Biochemist: The target is a thioredoxin-like protein from Oryzihumus leptocrescens: MRSDDGRVTVELLVVRDCAHAEAAGIVLAHALAAEGLAPDFEVVLVDTAEQAQARRFVGSPSFVVDGRDLFESPDAVPGVACRVYGTARGLSGLPDESELRLALRAALED

The starting nanobody, numbered sequentially, is: DVQLVESGGGLVQPGGSLRLSCAASESIFSSIYMAWYRQGPGEQRELVAVISSSGLTGYADSVKGRFTISRDNAKNMVYLLMSNLRPEDTAVYYCNRLSPDPWGQGTQVTVSS

Here is the predicted structure of the unmutated complex.
């Protein structure tokens, strides 16, 4: 976290067995670093439907800043599931790093 | 409890190679991600390389293709093999988890002709 700003809480929510869970943290670390931020985030395992409901977690991985999913999906149902993202190349288990960086910038401006 | 201990640094000529080692406490090494950072003179500490518990890796663009991160989960060790070193790689190198606290003393790498 930057010492001069209020603390921003970054969380990576994952399901243990989804194929992209570990790769998501690598992408997030590089996106944070590229935006001049420490790659300081918590990894949160979502193991149960109750946990998913409480966090409004719609699938693994989810990238959360100050409690808000960076890629909001108002129509998605919370659940223990693997997530897909639309990218320029079609559906993927991860957003492009550039899309993640843009979402990070937008969240930090709020 | 147990500290991070970085080692393997030294003085090397441009184009040379070094292998850095990091012994980490069990509490730090149990993190999903371990990483190498570096801090050059008057600069902020920057992320260099990341490795997941299953061996997935990522690299800063400035070192991609020249540096290799690896880990030995049985020994709680992380390594950084640095090849084709350049003067701009001169820095103190630190290992840690991605949410780093506390820091070790680091190991100095100096690349000078």
């Amino acid at each position: 976290m930057r010492s001069d700003d209020g603390r921003v809480t970054v969380e990576l929510l994952v399901v243990r067995d989804c194929a992209h869970a570990e790769a998501a943290g690598i992408v997030l670390a590089h996106a944070l670093a590229a935006e001049g931020l420490a790659p300081d985030f918590e990894v949160v395992l979502v193991d149960t439907a109750e946990q998913a409901q409480a966090r409004r977690f719609v699938g693994s991985p989810s990238f959360v800043v100050d409690g808000r999913d960076l890629f909001e999906s108002p129509d998605a149902v919370p659940g223990v599931a693997c997530r897909v993202y639309g990218t320029a190349r079609g559906l993927s288990g991860l957003p492009d790093e550039s899309e993640l960086r843009l979402a990070l910038r937008a969240a930090l401006e709020d | 409890d147990v500290q991070l201990v970085e080692s393997g640094g030294g003085l090397v000529q441009p184009g040379g190679s070094l292998r850095l080692s990091c012994a980490a406490s069990e509490s730090i090494f149990s993190s999903i991600y371990m990483a190498w950072y570096r801090q050059g003179p008057g600069e902020q500490r920057e992320l260099v390389a990341v490795i997941s518990s299953s061996g997935l890796t990522g690299y800063a663009d400035s070192v991609k293709g020249r540096f290799t991160i690896s880990r030995d989960n049985a020994k709680n060790m992380v390594y950084l093999l640095m090849s084709n070193l350049r003067p701009e790689d001169t820095a103190v190198y630190y290992c840690n988890r991605l949410s780093p606290d506390p820091w070790g003393q680091g190991t100095q790498v100096t690349v000078s002709s």

Structural biologist: All structures and binding changes here are computed predictions, not laboratory measurements.

Biochemist: How is binding affected by changing the binder's serine 53 to lysine and aspartate 101 to serine?

Structural biologist: Ser53 in CDR2 hydrogen-bonds to target Glu22; Asp101 in CDR3 has no steady partner. Predicted binding improves, so both edits stay. Neither new residue makes much contact, but binder Leu98 gains a backbone hydrogen bond with target Phe41, suggesting an indirect benefit.

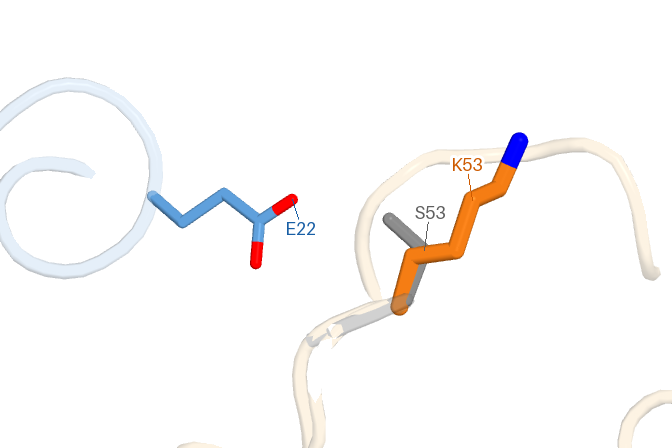
Serine 53 to lysine beside target Glu22, with the old side chain gray, the new orange and the target blue. Throughout, dashed lines are the polar contacts of just the one model drawn; the text goes by what most predictions agree on, which may be fewer bonds.

Biochemist: Any binding penalty from serine 54 to proline with leucine 98 to phenylalanine?

Structural biologist: Ser54 hydrogen-bonds to target Glu22 through backbone and side chain; Leu98 rests against target Phe41. Yes, a large predicted penalty, with no reliable pose. Proline lacks both the amide hydrogen and the hydroxyl, a plausible cause.

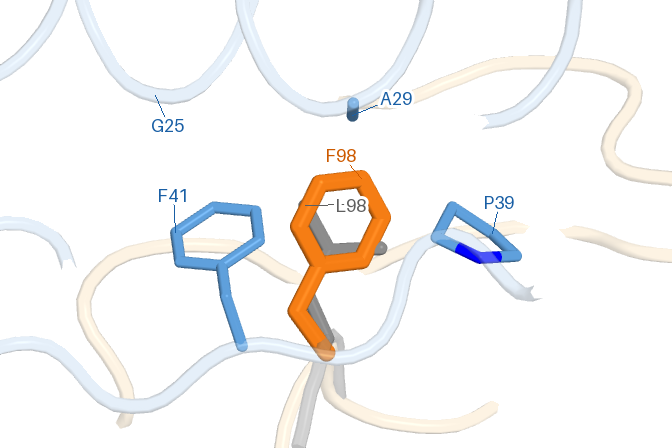
Leucine 98 to phenylalanine, overlaid on the earlier pose near target Ala29, Pro39 and Phe41.

Biochemist: True or false: serine 54 to tyrosine with tyrosine 59 to phenylalanine would outperform the best design so far.

Structural biologist: Ser54 holds target Glu22, while Tyr59's backbone bonds to target His30. False, it is predicted to underperform badly. No convincing complex emerges; perhaps tyrosine is too bulky at 54.

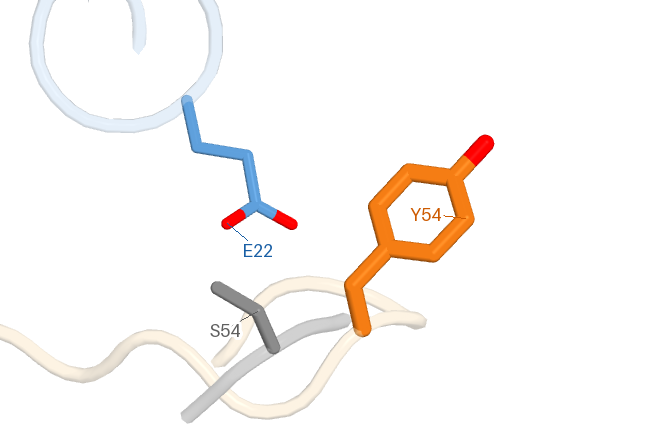
Serine 54 to tyrosine near target Glu22.

Biochemist: What is the expected outcome of tyrosine 33 to phenylalanine with tyrosine 59 to phenylalanine?

Structural biologist: Tyr33 in CDR1 lies against the target helix, hydrogen-bonding to its backbone at Ala21, Glu22 and Gly25. Binding probably improves, and both edits are kept. Phe33 loses those bonds but retains most packing, so the ring may matter more than the hydroxyl. Phe59 keeps its backbone bond, which points to Tyr54 as the previous candidate's problem.

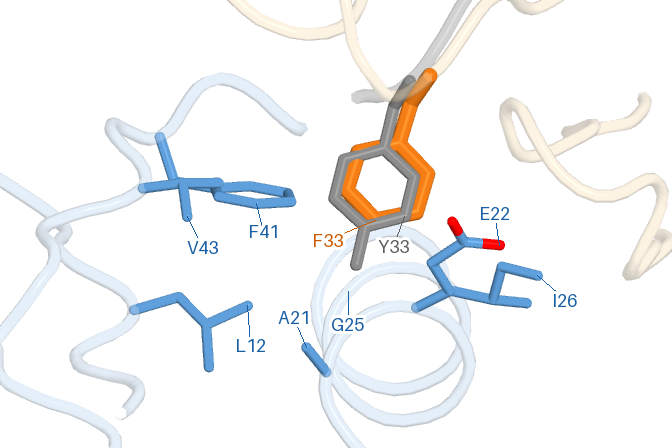
Tyrosine 33 to phenylalanine among target Glu22, Gly25, Ile26 and Phe41.

Biochemist: What's the verdict on leucine 56 to tryptophan with threonine 57 to phenylalanine?

Structural biologist: In CDR2, Leu56 contacts target Glu22 and Ala23, and Thr57 grazes target Ile26. Unfavorable: much weaker predicted binding. The larger rings reach the same partners, so the contacts don't explain it.

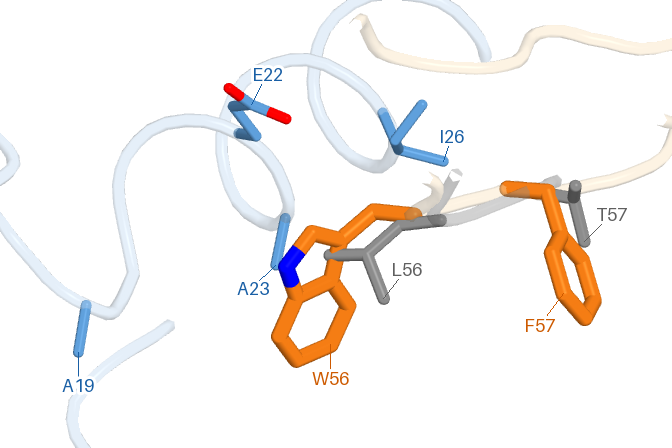
Leucine 56 to tryptophan and threonine 57 to phenylalanine near target Glu22, Ala23 and Ile26.

Biochemist: Would you expect phenylalanine 33 to leucine, serine 52 to alanine and serine 99 to phenylalanine to destabilise the complex?

Structural biologist: Phe33 covers the target helix, Ser52 hydrogen-bonds to its Glu22, and Ser99 skims target residues 40 to 42. Yes, the modelled complex is greatly destabilised. Leu33 loses target Glu22 and Ile26, Ala52 loses the hydrogen bond, and Phe99 finds no steady partner. Any of these could contribute.

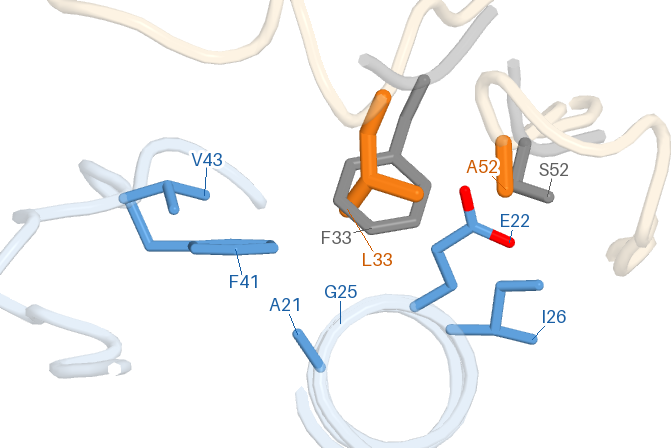
Phenylalanine 33 to leucine and serine 52 to alanine near target Glu22, Gly25 and Ile26.

Biochemist: How is binding affected by valine 50 to isoleucine with serine 99 to alanine?

Structural biologist: Val50 in CDR2 brushes target Ile26, Ala29 and His30; Ser99 is similarly peripheral. Negatively, the prediction says. Ile50 settles against target Ile26, but binder Leu47 loses target His30, so the added bulk may displace a neighbour.

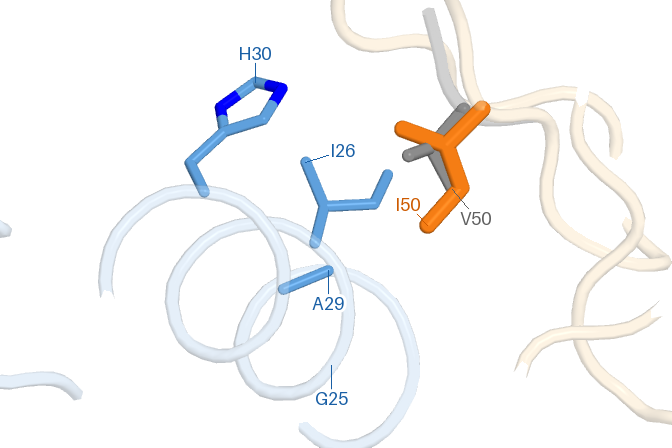
Valine 50 to isoleucine near target Ile26, Ala29 and His30.

Biochemist: Any penalty from valine 50 to methionine with leucine 98 to asparagine?

Structural biologist: Val50 touches the helix lightly; Leu98 contacts target Ala29 and Phe41. Yes, a heavy computed penalty. Met50 adds packing, but Asn98 loses Ala29 and the backbone bond to Phe41. A polar amide probably suits this greasy patch poorly.

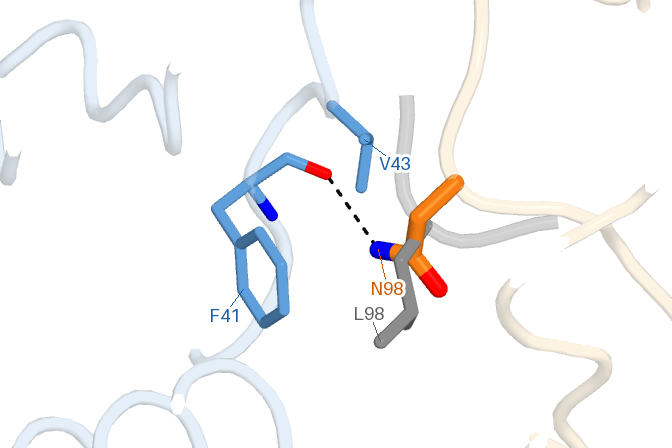
Leucine 98 to asparagine near target Phe41 and Val43, with the old binder overlaid on the new pose.

Biochemist: True or false: phenylalanine 33 to methionine with phenylalanine 59 to methionine would beat the best design so far.

Structural biologist: Phe33 spans target Glu22, Gly25, Ile26 and Phe41; Phe59's backbone bonds to target His30. False, predicted binding is far weaker. Met33 keeps only Ile26, and Met59 loses the bond. A flexible chain may cover the helix less well than a flat ring.

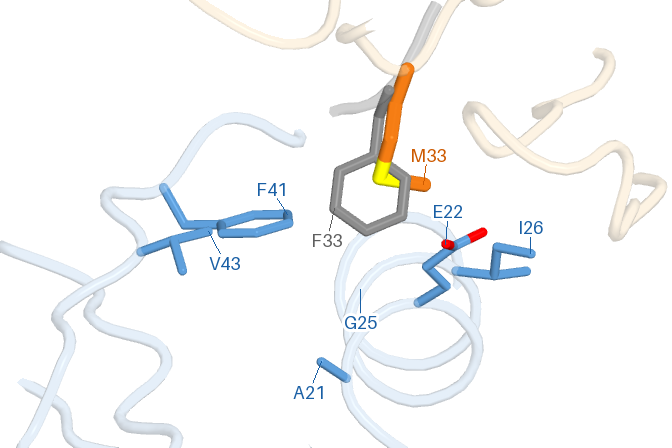
Phenylalanine 33 to methionine near target Gly25, Ile26 and Phe41.

Biochemist: What do you expect from glycine 58 to phenylalanine, leucine 98 to methionine and proline 100 to asparagine?

Structural biologist: Gly58 hardly reaches target Ile26 and His30, Leu98 meets target Ala29 and Phe41, and Pro100 rests on target Asp40. Improved binding is expected, and all three carry forward. The pose shifts: Phe58 covers target Ala29, His30 and Pro39, while Met98 keeps Phe41 and pairs its backbone with target Val43. Asn100 only grazes target Glu42, and binder Tyr37 gains a hydrogen bond to Asp40. Filling the space beside glycine plausibly helps, though no edit is isolated.

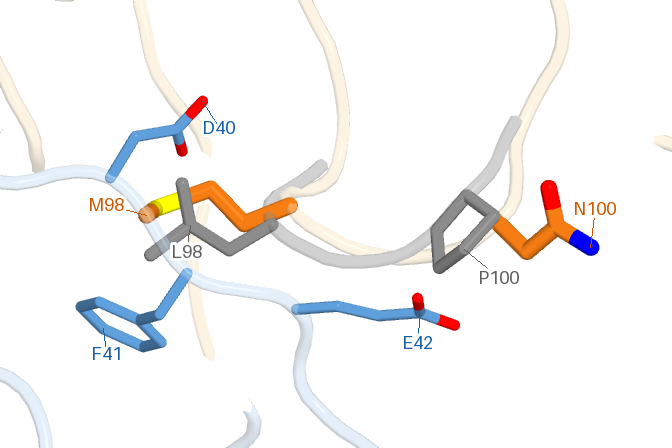
Leucine 98 to methionine and proline 100 to asparagine near target Asp40, Phe41 and Glu42, with the old binder overlaid on the new pose.

Biochemist: What's the verdict on phenylalanine 33 to tyrosine with serine 99 to glycine?

Structural biologist: Phe33 now also reaches target Val43, which Ser99 skims along with Glu42. Unfavorable: far weaker modelled binding, although Tyr33 regains its bonds to the helix backbone. Burying the hydroxyl may cost more than it returns, or glycine may loosen CDR3.

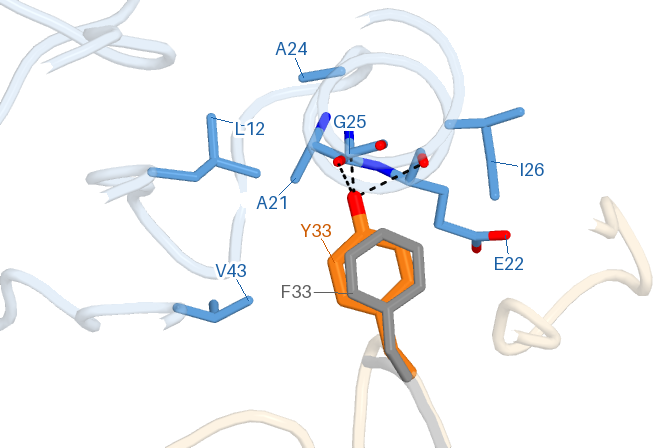
Phenylalanine 33 to tyrosine near target Leu12, Ala21, Glu22 and Gly25.

Biochemist: Would isoleucine 32 to phenylalanine with serine 52 to threonine destabilise the complex?

Structural biologist: Ile32 in CDR1 leans on target Ala21 and Glu22, and Ser52 bonds to that glutamate. Yes, severely, by prediction. Thr52 keeps the bond, but the pose moves, Phe32 loses Glu22, and binder Phe33 loses target Ile26. Crowding is a possible cause.

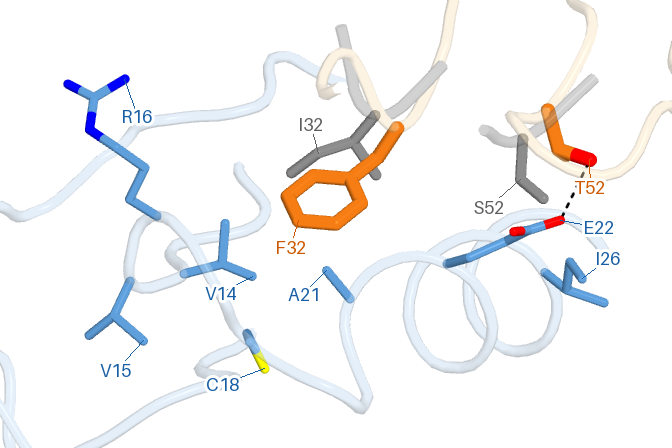
Isoleucine 32 to phenylalanine and serine 52 to threonine near target Ala21, Glu22 and Ile26.

Biochemist: How is binding affected by isoleucine 32 to glycine with serine 52 to arginine?

Structural biologist: Both original residues contact target Glu22. Predicted binding drops sharply, leaving no dependable pose. Arginine complements the glutamate's charge but may not fit, while glycine removes packing.

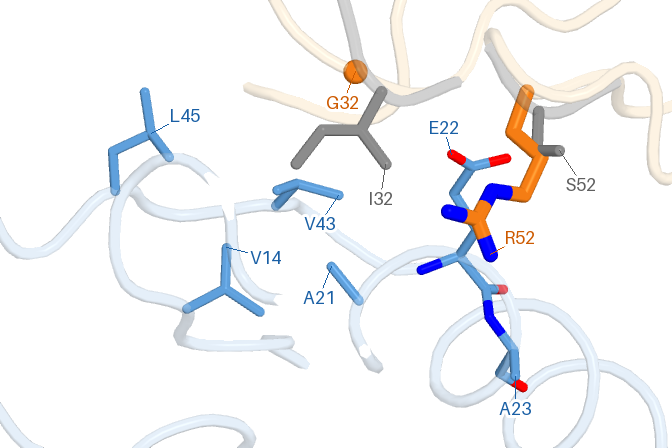
Serine 52 to arginine and isoleucine 32 to glycine, overlaid on the earlier pose near target Ala21 and Glu22.

Biochemist: Any penalty from leucine 56 to methionine with asparagine 100 to lysine?

Structural biologist: Leu56 lies against target Glu22 and Ile26; Asn100 brushes target Glu42. No real penalty is predicted, and no bonus, so neither is kept. Met56 adds target Ala23 and Lys100 forms a salt bridge with Glu42, but binder Met98 loses its backbone bond to target Val43. These changes may cancel.

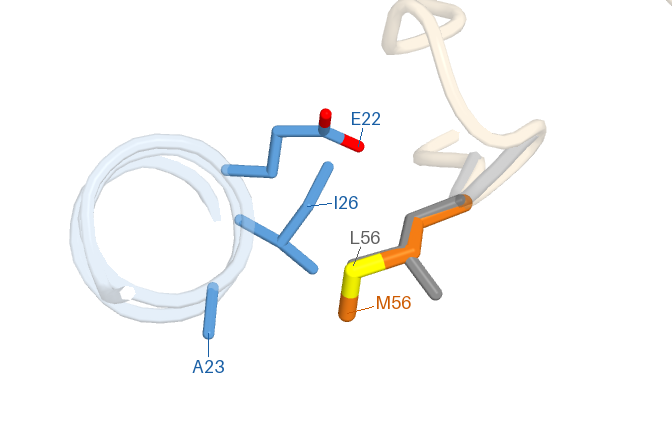
Leucine 56 to methionine near target Glu22, Ala23 and Ile26.

Biochemist: True or false: phenylalanine 33 to glycine, threonine 57 to serine and serine 99 to phenylalanine would outperform the best design so far.

Structural biologist: Phe33 bridges the target's helix and strand, while Thr57 and Ser99 make only glancing contact. False, it is predicted to fall far short. The binder has no clear placement, most plausibly because the central ring is gone.

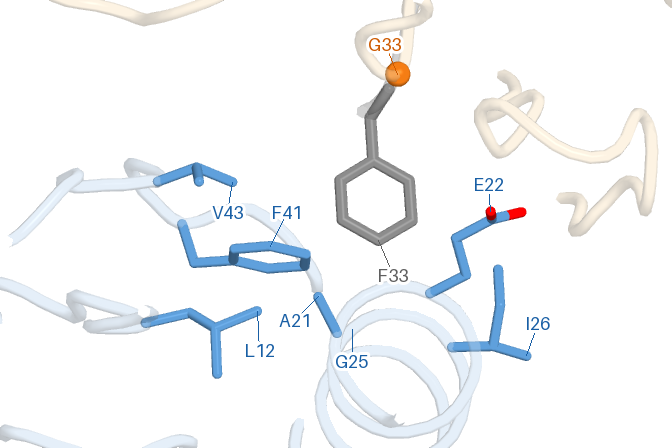
Phenylalanine 33 to glycine, overlaid on the earlier pose near target Gly25, Ile26, Phe41 and Val43.

Biochemist: What is the expected outcome of isoleucine 32 to arginine with glycine 55 to valine?

Structural biologist: Ile32 contacts target Ala21 and Glu22; Gly55 just reaches the latter. Expect greatly diminished binding. Arg32 gains hydrogen bonds to the backbone of target Val15 and Arg16, and Val55 has no steady contact. That explains little, though valine might strain the CDR2 turn.

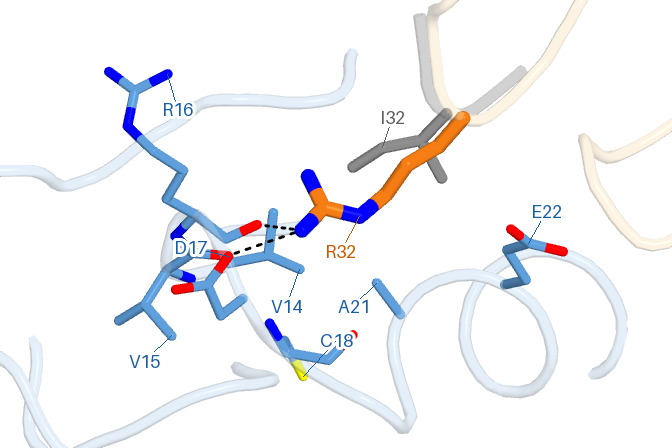
Isoleucine 32 to arginine near target Val15, Arg16 and Ala21.

Biochemist: What's the verdict on lysine 53 to histidine, serine 54 to histidine and methionine 98 to proline?

Structural biologist: Lys53 grazes target Glu22, Ser54 bonds to it, and Met98 engages target Phe41 and Val43. Unfavorable: much weaker computed binding. Both histidines preserve the Glu22 contacts, but Pro98 loses the backbone bond to Val43, making proline the likeliest cause.

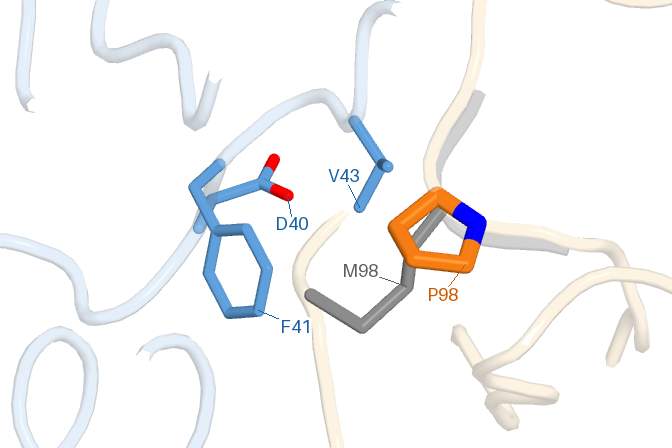
Methionine 98 to proline near target Asp40, Phe41 and Val43.

Biochemist: Which design is best overall?

Structural biologist: The tenth candidate, carrying Phe33, Lys53, Phe58, Phe59, Met98, Asn100 and Ser101. It has a confidently modelled interface and is predicted to bind far better than the start: DVQLVESGGGLVQPGGSLRLSCAASESIFSSIFMAWYRQGPGEQRELVAVISKSGLTFFADSVKGRFTISRDNAKNMVYLLMSNLRPEDTAVYYCNRMSNSPWGQGTQVTVSS

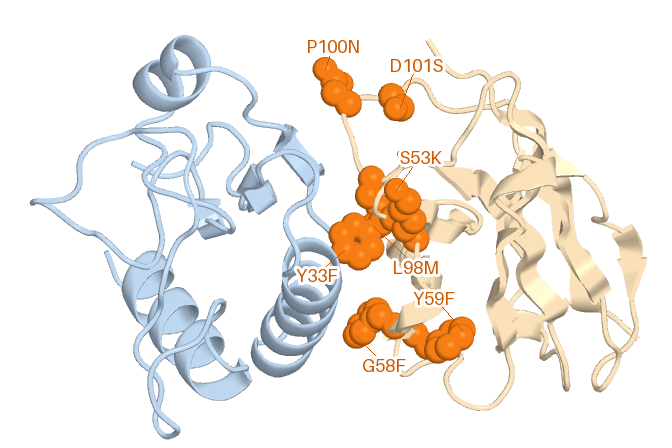
The final complex, with the target pale blue, the binder pale orange and the changed side chains as orange spheres.

Biochemist: What does this target want from a binder?

Structural biologist: The edits come in groups, so individual preferences are inferences. The predictions favor phenylalanine at binder position 33, over target Gly25 and its hydrophobic neighbours, and another ring at 58, against target Ala29, His30 and Pro39. They favor small hydrogen-bond donors, serines at 52 and 54, around target Glu22, flanked by aliphatic side chains at 32 and 56. Position 98 suits leucine or methionine against target Phe41, with its backbone free to hydrogen-bond, while the binder's framework Tyr37 and Leu47 meet target Asp40.

They disfavor bulky replacements around target Glu22, losing the ring at binder position 33, and proline at 54 or 98. An extra hydrogen bond or salt bridge does not guarantee better predicted binding.